A minibinder against bacterial orotate phosphoribosyltransferase

The starting design is a helical minibinder of 68 residues that rests its N-terminal loop and first two helices against a bacterial orotate phosphoribosyltransferase. All structures and binding outcomes here are computed by a model, not measured.

Target sequence: MKDYQKRLATLLAQSGALLFRQGLRLKDGRPTPYFVNLGVFRTGRLSWELGRCFADWFVDQGLAGQVDVLLGPSYKGSAMAQAAAMALHLEHGLDLAFDYDRKEAKTHGEHAGKAGMFVTGALGPASRALIIDDVGTSMATKLELLDKVAAHFGAEAPRVVGVALAVDRQQTQAVHDAAGKVVEGARGADALAAFGQKTGLPVWSLLGIRQAAGFLRESGQNVLVEGQWRPLDDELMDRLAQYLAVYGREG

Starting binder sequence: GDELSPESYNDFMEHFAELIREAKESGASPEKIRDLQDLFRAQFGMDAEEYFRKNGMSDLYNYAMSDN

A model of the two together, with the target as the first chain:
């Protein structure tokens, strides 16, 4: 593992962003042994440390000189994009701009239809943008963001270079029956691969769940488990392995 | 997919509220109780005190609003 990956895994564990609990269900209806909530990254220190992980990844990926705007889907992605831009400047001497979308367009009042869809105004037709976001499973919000870029700029849309995720759950999409109920045990498509095929864009992640859990297990670090801080044990690792054997991506 | 179902989210909130209640009943330090309250806010985007008030846990709400 790279140093920034070890730091990110430690940060996820120590902050309580990565947690294990029985009885969890994802919004798509599937049971899950764990959850990742990057919403806990709400302090200057946590936000800065996450930004540093993105910045180190960015340079390691060889993206210096290929990207000039970091684009964060609101709301969590906007804070991450800004933190990454700051870290790139302060620690790598790369002064990228950042931008983010509005969740809702103004629909009435004196500002209706006048406010730009992209808030800082840094994103423009000549831009080379990298999308920064927290967790990827369905990629639906990233497709929506691409649609917003295309709708706002039309024929002059900037180039999107790709998508960078903090954490990859390394799982397939859920499968639903005709009644809309999740089919437990069924494997859907690889959402990241499907996104790449549809858009022609690469999708990167800083850290996968298998790497994170493996490192945290081996290092004996405390993780939030059923609301208590303790190391991962063999039972939890077996539950994660069984979950990923059923729902995980092959690769 | 990066979100919990509404039922799981509510169960998780209730579990965390019980951790705060248990800490207060066991005489945990004000610092430990504040750390749990901060973690509750970070996880759920609302104050634990608001959760207690809305869910009929006013004893915990009143105690949480004190500086003891």
């Amino acid at each position: 593992m790279k140093d920034y990956q070890k730091r990110l895994a430690t940060l996820l564990a120590q902050s309580g962003a990565l947690l294990f609990r029985q009885g969890l269900r994802l919004k798509d209806g599937r049971p899950t042994p764990y959850f990742v909530n990057l919403g806990v990254f709400r302090t200057g220190r946590l936000s800065w440390e996450l930004g540093r992980c993105f910045a180190d990844w960015f340079v390691d990926q060889g993206l210096a000189g290929q990207v000039d705007v970091l684009l964060g889907p609101s709301y969590k992605g906007s804070a991450m994009a800004q933190a990454a831009a700051m870290a790139l400047h302060l620690e790598h001497g790369l002064d990228l701009a950042f931008d983010y979308d509005r969740k809702e367009a103004k629909t009435h009042g004196e500002h209706a239809g006048k406010a730009g869809m992209f808030v800082t105004g840094a994103l423009g037709p000549a831009s080379r943008a990298l999308i920064i976001d927290d967790v990827g499973t369905s990629m639906a919000t990233k497709l929506e963001l691409l649609d917003k870029v295309a709708a706002h700029f039309g024929a002059e849309a900037p180039r999107v270079v790709g998508v960078a995720l903090a954490v990859d759950r390394q799982q397939t999409q859920a499968v639903h029956d005709a009644a809309g109920k999740v089919v437990e045990g069924a494997r859907g498509a690889d959402a990241l691969a499907a996104f790449g095929q549809k858009t022609g864009l690469p999708v990167w992640s800083l850290l996968g769940i298998r790497q994170a859990a493996g490192f945290l297990r081996e290092s004996g670090q405390n993780v939030l488990v059923e609301g208590q801080w303790r190391p991962l044990d063999d039972e939890l690792m077996d539950r994660l392995a069984q979950y990923l054997a059923v729902y995980g991506r092959e690769g | 997919g990066d979100e919990l179902s509404p039922e799981s989210y509510n169960d998780f909130m209730e579990h965390f509220a019980e951790l705060i209640r248990e800490a207060k009943e066991s005489g945990a330090s004000p610092e430990k109780i504040r750390d749990l309250q901060d973690l509750f806010r970070a996880q759920f985007g609302m104050d634990a005190e608001e959760y207690f008030r809305k869910n009929g846990m006013s004893d915990l709400y009143n105690y949480a609003m004190s500086d003891n």

The binder's loop follows a target loop, with E3 and S5 pairing backbone to backbone with target K27 and R25, and L4 lying against target L24 and F35. From the first helix, F12 and H15 meet target R21. From the second, A42 sits against target V40 and R42, while Q43 hydrogen bonds to target G16 and N37.

When H to F at position 15 and M to K at position 57 are introduced into the starting design, predicted binding improves. The phenylalanine keeps the histidine's contact with target R21 and also reaches target E226, while a close approach between binder R41 and target R42, both positive, disappears. Position 57, in the third helix, has no lasting target contact either way. The ring is the likelier contributor, but the changes are not tested separately. Both carry forward into the running best.

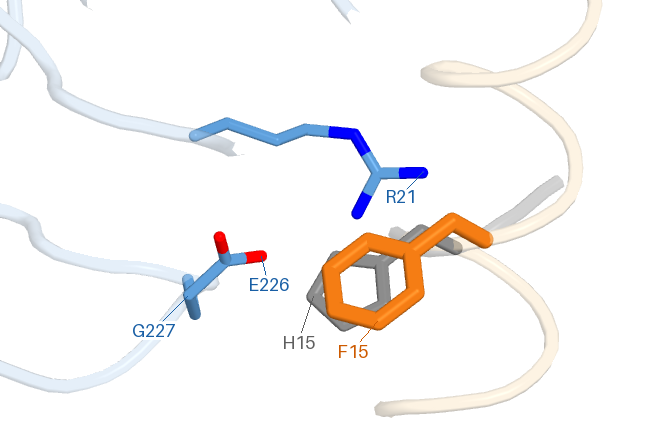
H to F at position 15 near target R21, E226 and G227, with the old side chain gray, the new one orange and target residues blue. In every panel, a dashed line is a polar contact in that particular model; a bond that most other predictions lack is treated as absent in the text.

All told, the variant with S to T at position 8 and R to L at position 41 is predicted to bind more weakly. The threonine still touches target L24 and bonds to the backbone of target R25, but loses the serine's packing against R25. Position 41 only grazes target R42 with either side chain. A branched residue may fit poorly beside the target loop, though either change could be responsible, and neither is kept.

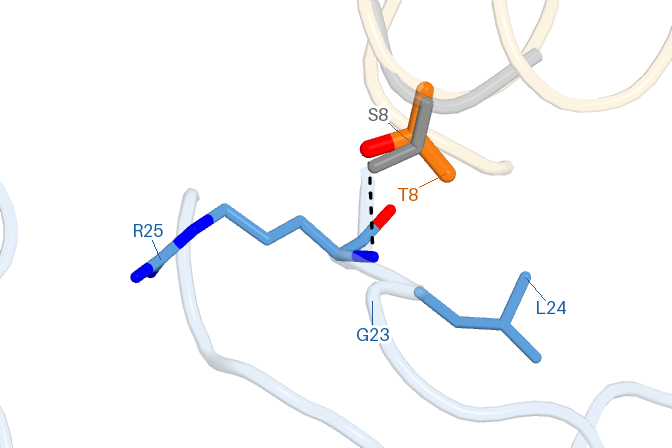
S to T at position 8, with target G23, L24 and R25.

The modelled grip of the variant with S to W at position 5 loosens sharply. The serine lies against target R25 and pairs with its backbone, whereas the tryptophan variant cannot be placed reliably on the target. Such a large ring may keep the two loops apart, but that is only an inference. The serine stays.

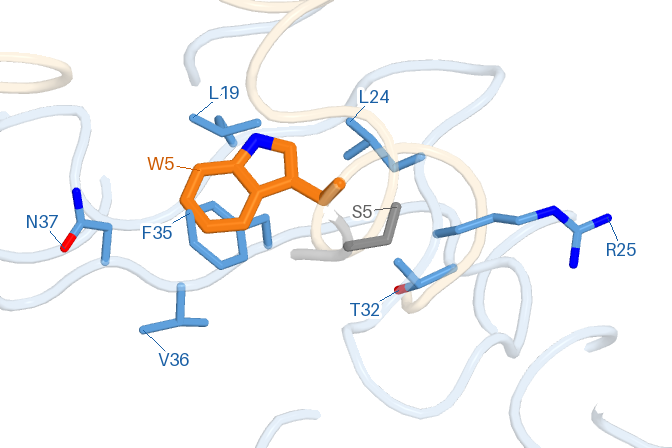
S to W at position 5, laid onto the earlier design's pose, with target residues including L24, R25 and F35.

Changing G to S at position 1 is expected to strengthen the complex. The glycine only brushes target D134 and V135, while the serine hydrogen bonds to the backbone of target L38 and uses its own backbone to bond to D134, plausibly tethering a flexible end. Elsewhere, binder F12 gains contact with target F35 and the second helix's backbone bonds to target R42, although binder S8 and A42 lose some packing. This becomes the running best.

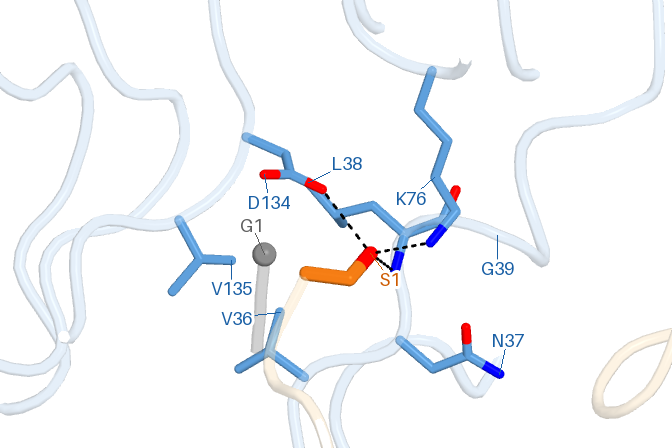
G to S at position 1, with target residues including L38, D134 and V135.

Carrying L to V at position 4, the binder is predicted to bind far worse than the running best. Leucine spans target L24 and F35, but the shorter valine reaches only F35. Neighbouring binder E3 also loses its salt bridge and packing with target K27, suggesting that this hydrophobic contact helps seat the whole loop. The leucine is retained.

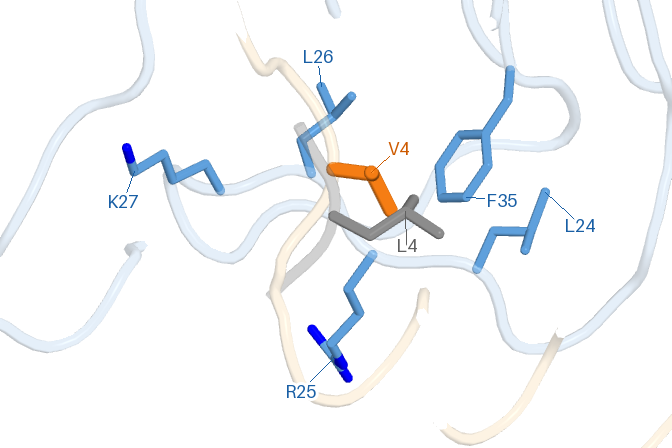
L to V at position 4, with target L24 through K27 and F35.

When E to D at position 3 and F to Y at position 44 enter the running best, predicted binding declines steeply. The glutamate holds target K27 through backbone pairing, packing and a salt bridge, while the phenylalanine scarcely meets target R42. The variant has no trustworthy placement, so its contacts cannot show whether the shorter acid or the added hydroxyl is at fault. Both are dropped.

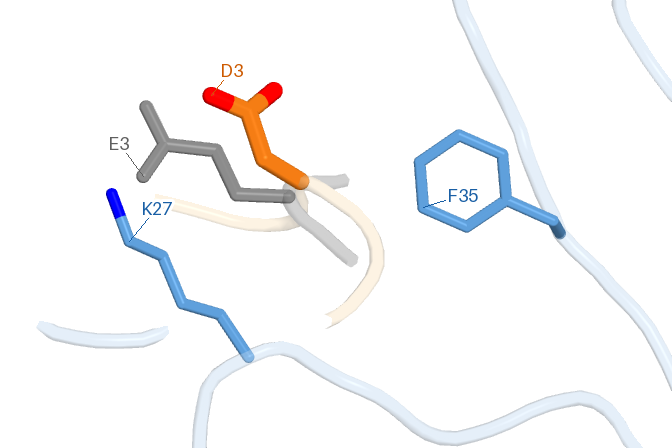
E to D at position 3, with target K27 and F35.

Overall, the variant with Q to H at position 43 is computed to bind more weakly. Histidine keeps the side-chain hydrogen bonds to target N37 and the G16 backbone, and adds packing against target N37 and V40. However, the binder's backbone loses bonds to target N37 and R42, and binder R41 again comes close to the like-charged R42. Those costs may outweigh the packing in this setting, and the running best stands.

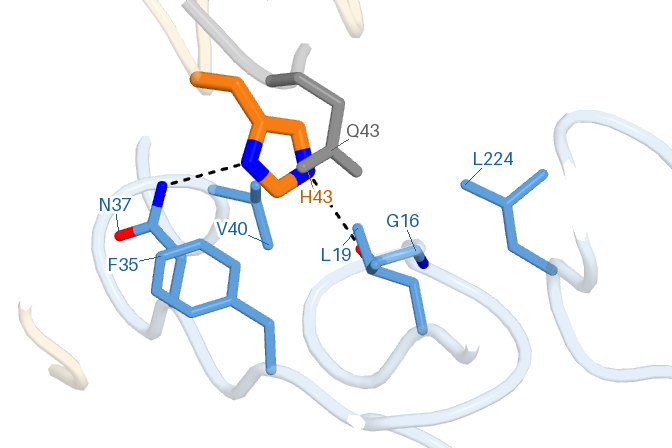
Q to H at position 43, with target residues including G16, N37 and V40.

The predicted grip of the variant with F to L at position 12 tightens. The phenylalanine rests against target L19, R21 and F35, which the leucine only skims, so the local contacts do not explain the gain. A smaller side chain may let the binder settle differently: its S5, S8 and L39 gain contacts with target R25, L24 and G16 respectively, though others are lost. The leucine carries forward.

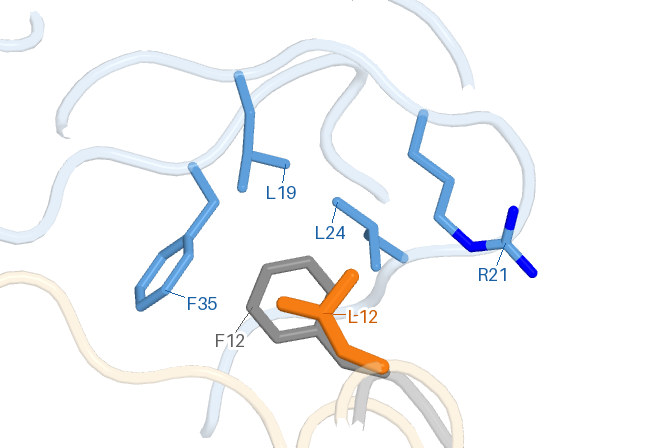
F to L at position 12, with target L19, R21, L24 and F35.

Changing E to D at position 22 is expected to leave the complex about as stable as before. Neither acid makes a lasting target contact from this part of the first helix. Binder Q43 regains its backbone bond to target N37 without evident benefit, and the change is not adopted.

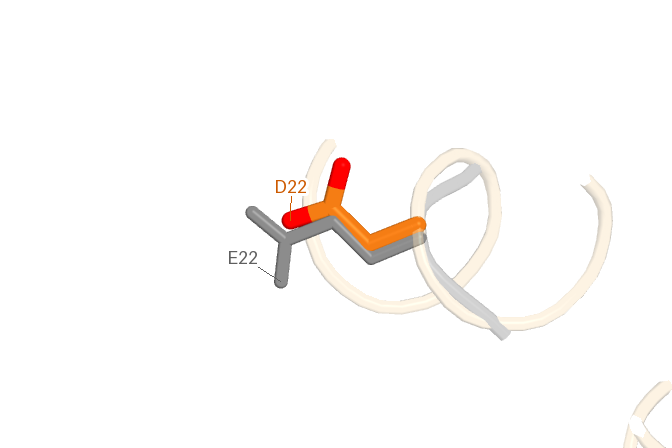
E to D at position 22, with no target residue close enough to draw.

Carrying R to E at position 41 and Q to H at position 43, the binder is predicted to bind better than the running best. The histidine preserves the bonds to target G16 and N37 and the contact with V40, and adds packing against N37. Position 41 still only grazes target R42, but a negative charge should suit that neighbour better. Since histidine alone fared worse earlier, the glutamate may relieve the repulsion that accompanied it, although binder position 12 has also changed in between. Both changes are kept.

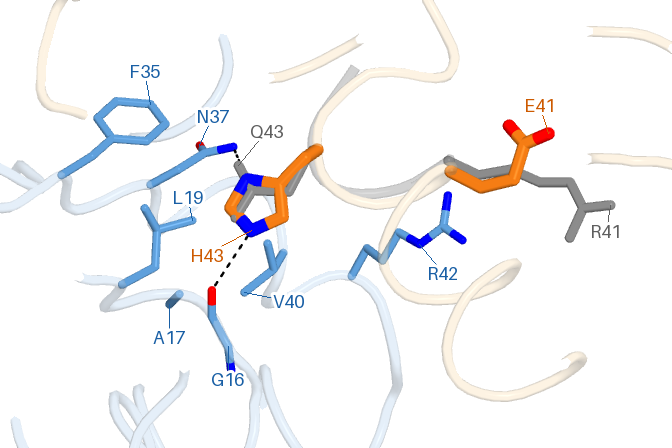
R to E at position 41 and Q to H at position 43, with target residues including G16, N37, V40 and R42.

When P to E at position 6 and P to K at position 30 are introduced, predicted binding holds roughly steady. These positions, in the first and second helices, have no persistent target contact before or after. The running best keeps its prolines.

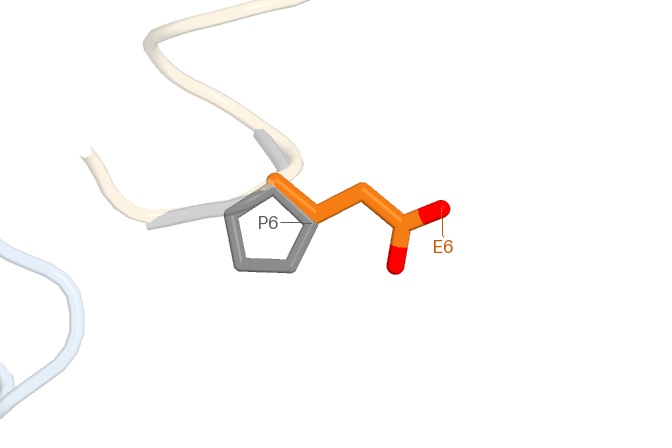
P to E at position 6, with no target residue near enough to show.

All told, the variant with L to D at position 19 is predicted to bind far more weakly. The leucine, on the first helix, lies against target G227. The aspartate gives that up for a salt bridge with target R21, which probably cannot repay the lost nonpolar contact and the cost of stripping water from a carboxylate. The leucine stays.

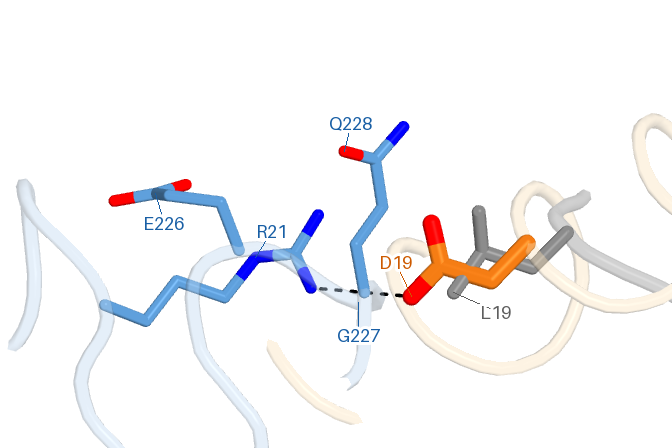
L to D at binder position 19, with target R21, E226, G227 and Q228.

The computed grip of the variant with E to W at position 3 and L to V at position 12 loosens. Tryptophan keeps the backbone pairing with target K27, but trades the salt bridge and packing there for contact with target F35, V36 and V135. Valine loses the contact that leucine by now makes with target L19, and only brushes target R21 and L24. Either loss could matter, and neither change is kept.

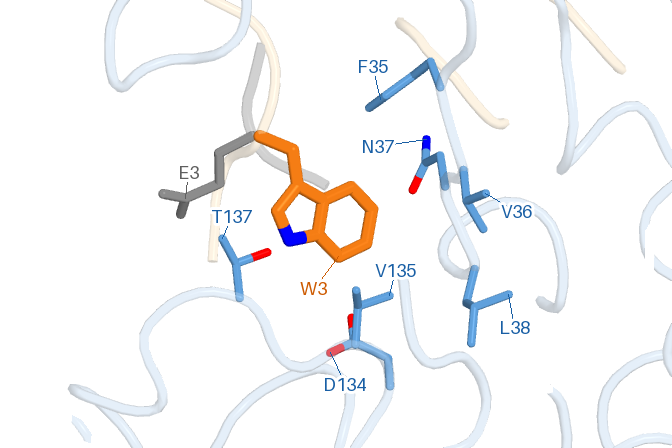
E to W at position 3, with target residues including F35, V36 and V135.

Changing L to F at position 4 is expected to weaken the complex greatly. Like valine, phenylalanine touches target F35 but loses target L24, and a new contact between binder D2 and target L26 does not compensate. With smaller and larger hydrophobic residues both faring badly, the site appears to select for shape. Leucine remains.

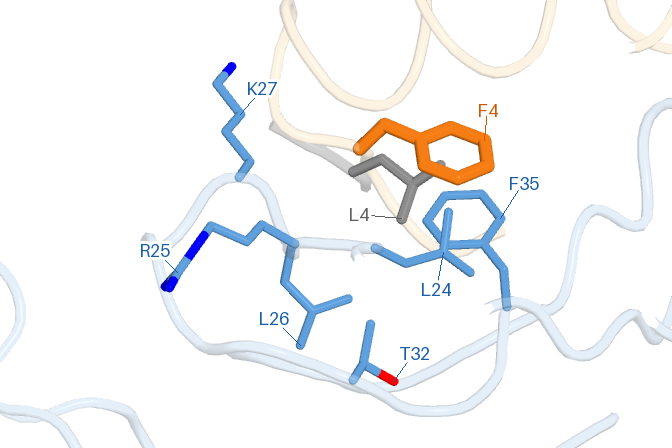
L to F at position 4, with target residues including L24, L26 and F35.

Carrying D to N at position 35 and S to G at position 58, the binder is predicted to bind much like the running best. These positions, in the second and third helices, make no sustained target contact in either form, and the changes are left out.

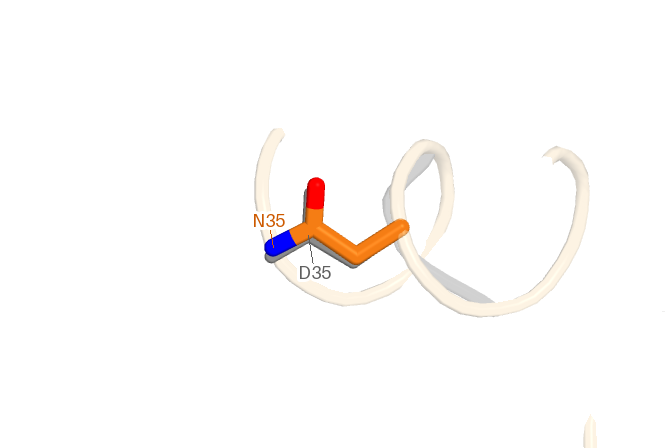
D to N at binder position 35, with no target residue close enough to draw.

The best design overall is therefore the one with S1, L12, F15, E41, H43 and K57 in place of the starting residues. It is predicted to bind far better than the start, and its interface is modelled with confidence.

Final binder sequence: SDELSPESYNDLMEFFAELIREAKESGASPEKIRDLQDLFEAHFGMDAEEYFRKNGKSDLYNYAMSDN

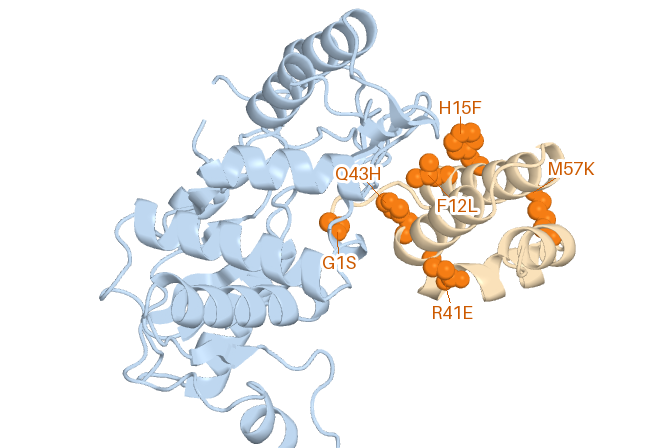
The whole final complex, with the target pale blue, the binder pale orange and side chains that differ from the start as orange spheres.

For this target, the predictions favor a binder loop that pairs with the backbone of target R25 and K27, with glutamate at position 3 for the salt bridge, leucine at 4 spanning target L24 and F35, and small serines at 5 and 8. Serine is also preferred to glycine at position 1, although its hydrogen bonds do not persist in the final model. Along the first helix they favor nonpolar side chains: leucine at 12 against target L19, phenylalanine at 15 across target R21 and E226 (tested only alongside K57), and leucine at 19 against target G227. On the second helix, position 43 should hydrogen bond to target G16 and N37, with histidine favored only in a design that also has glutamate at 41, near target R42. The clearest things to avoid in the binder are valine or phenylalanine at 4, a bulky ring at 5, and trading the nonpolar contact at 19 for an acid's salt bridge.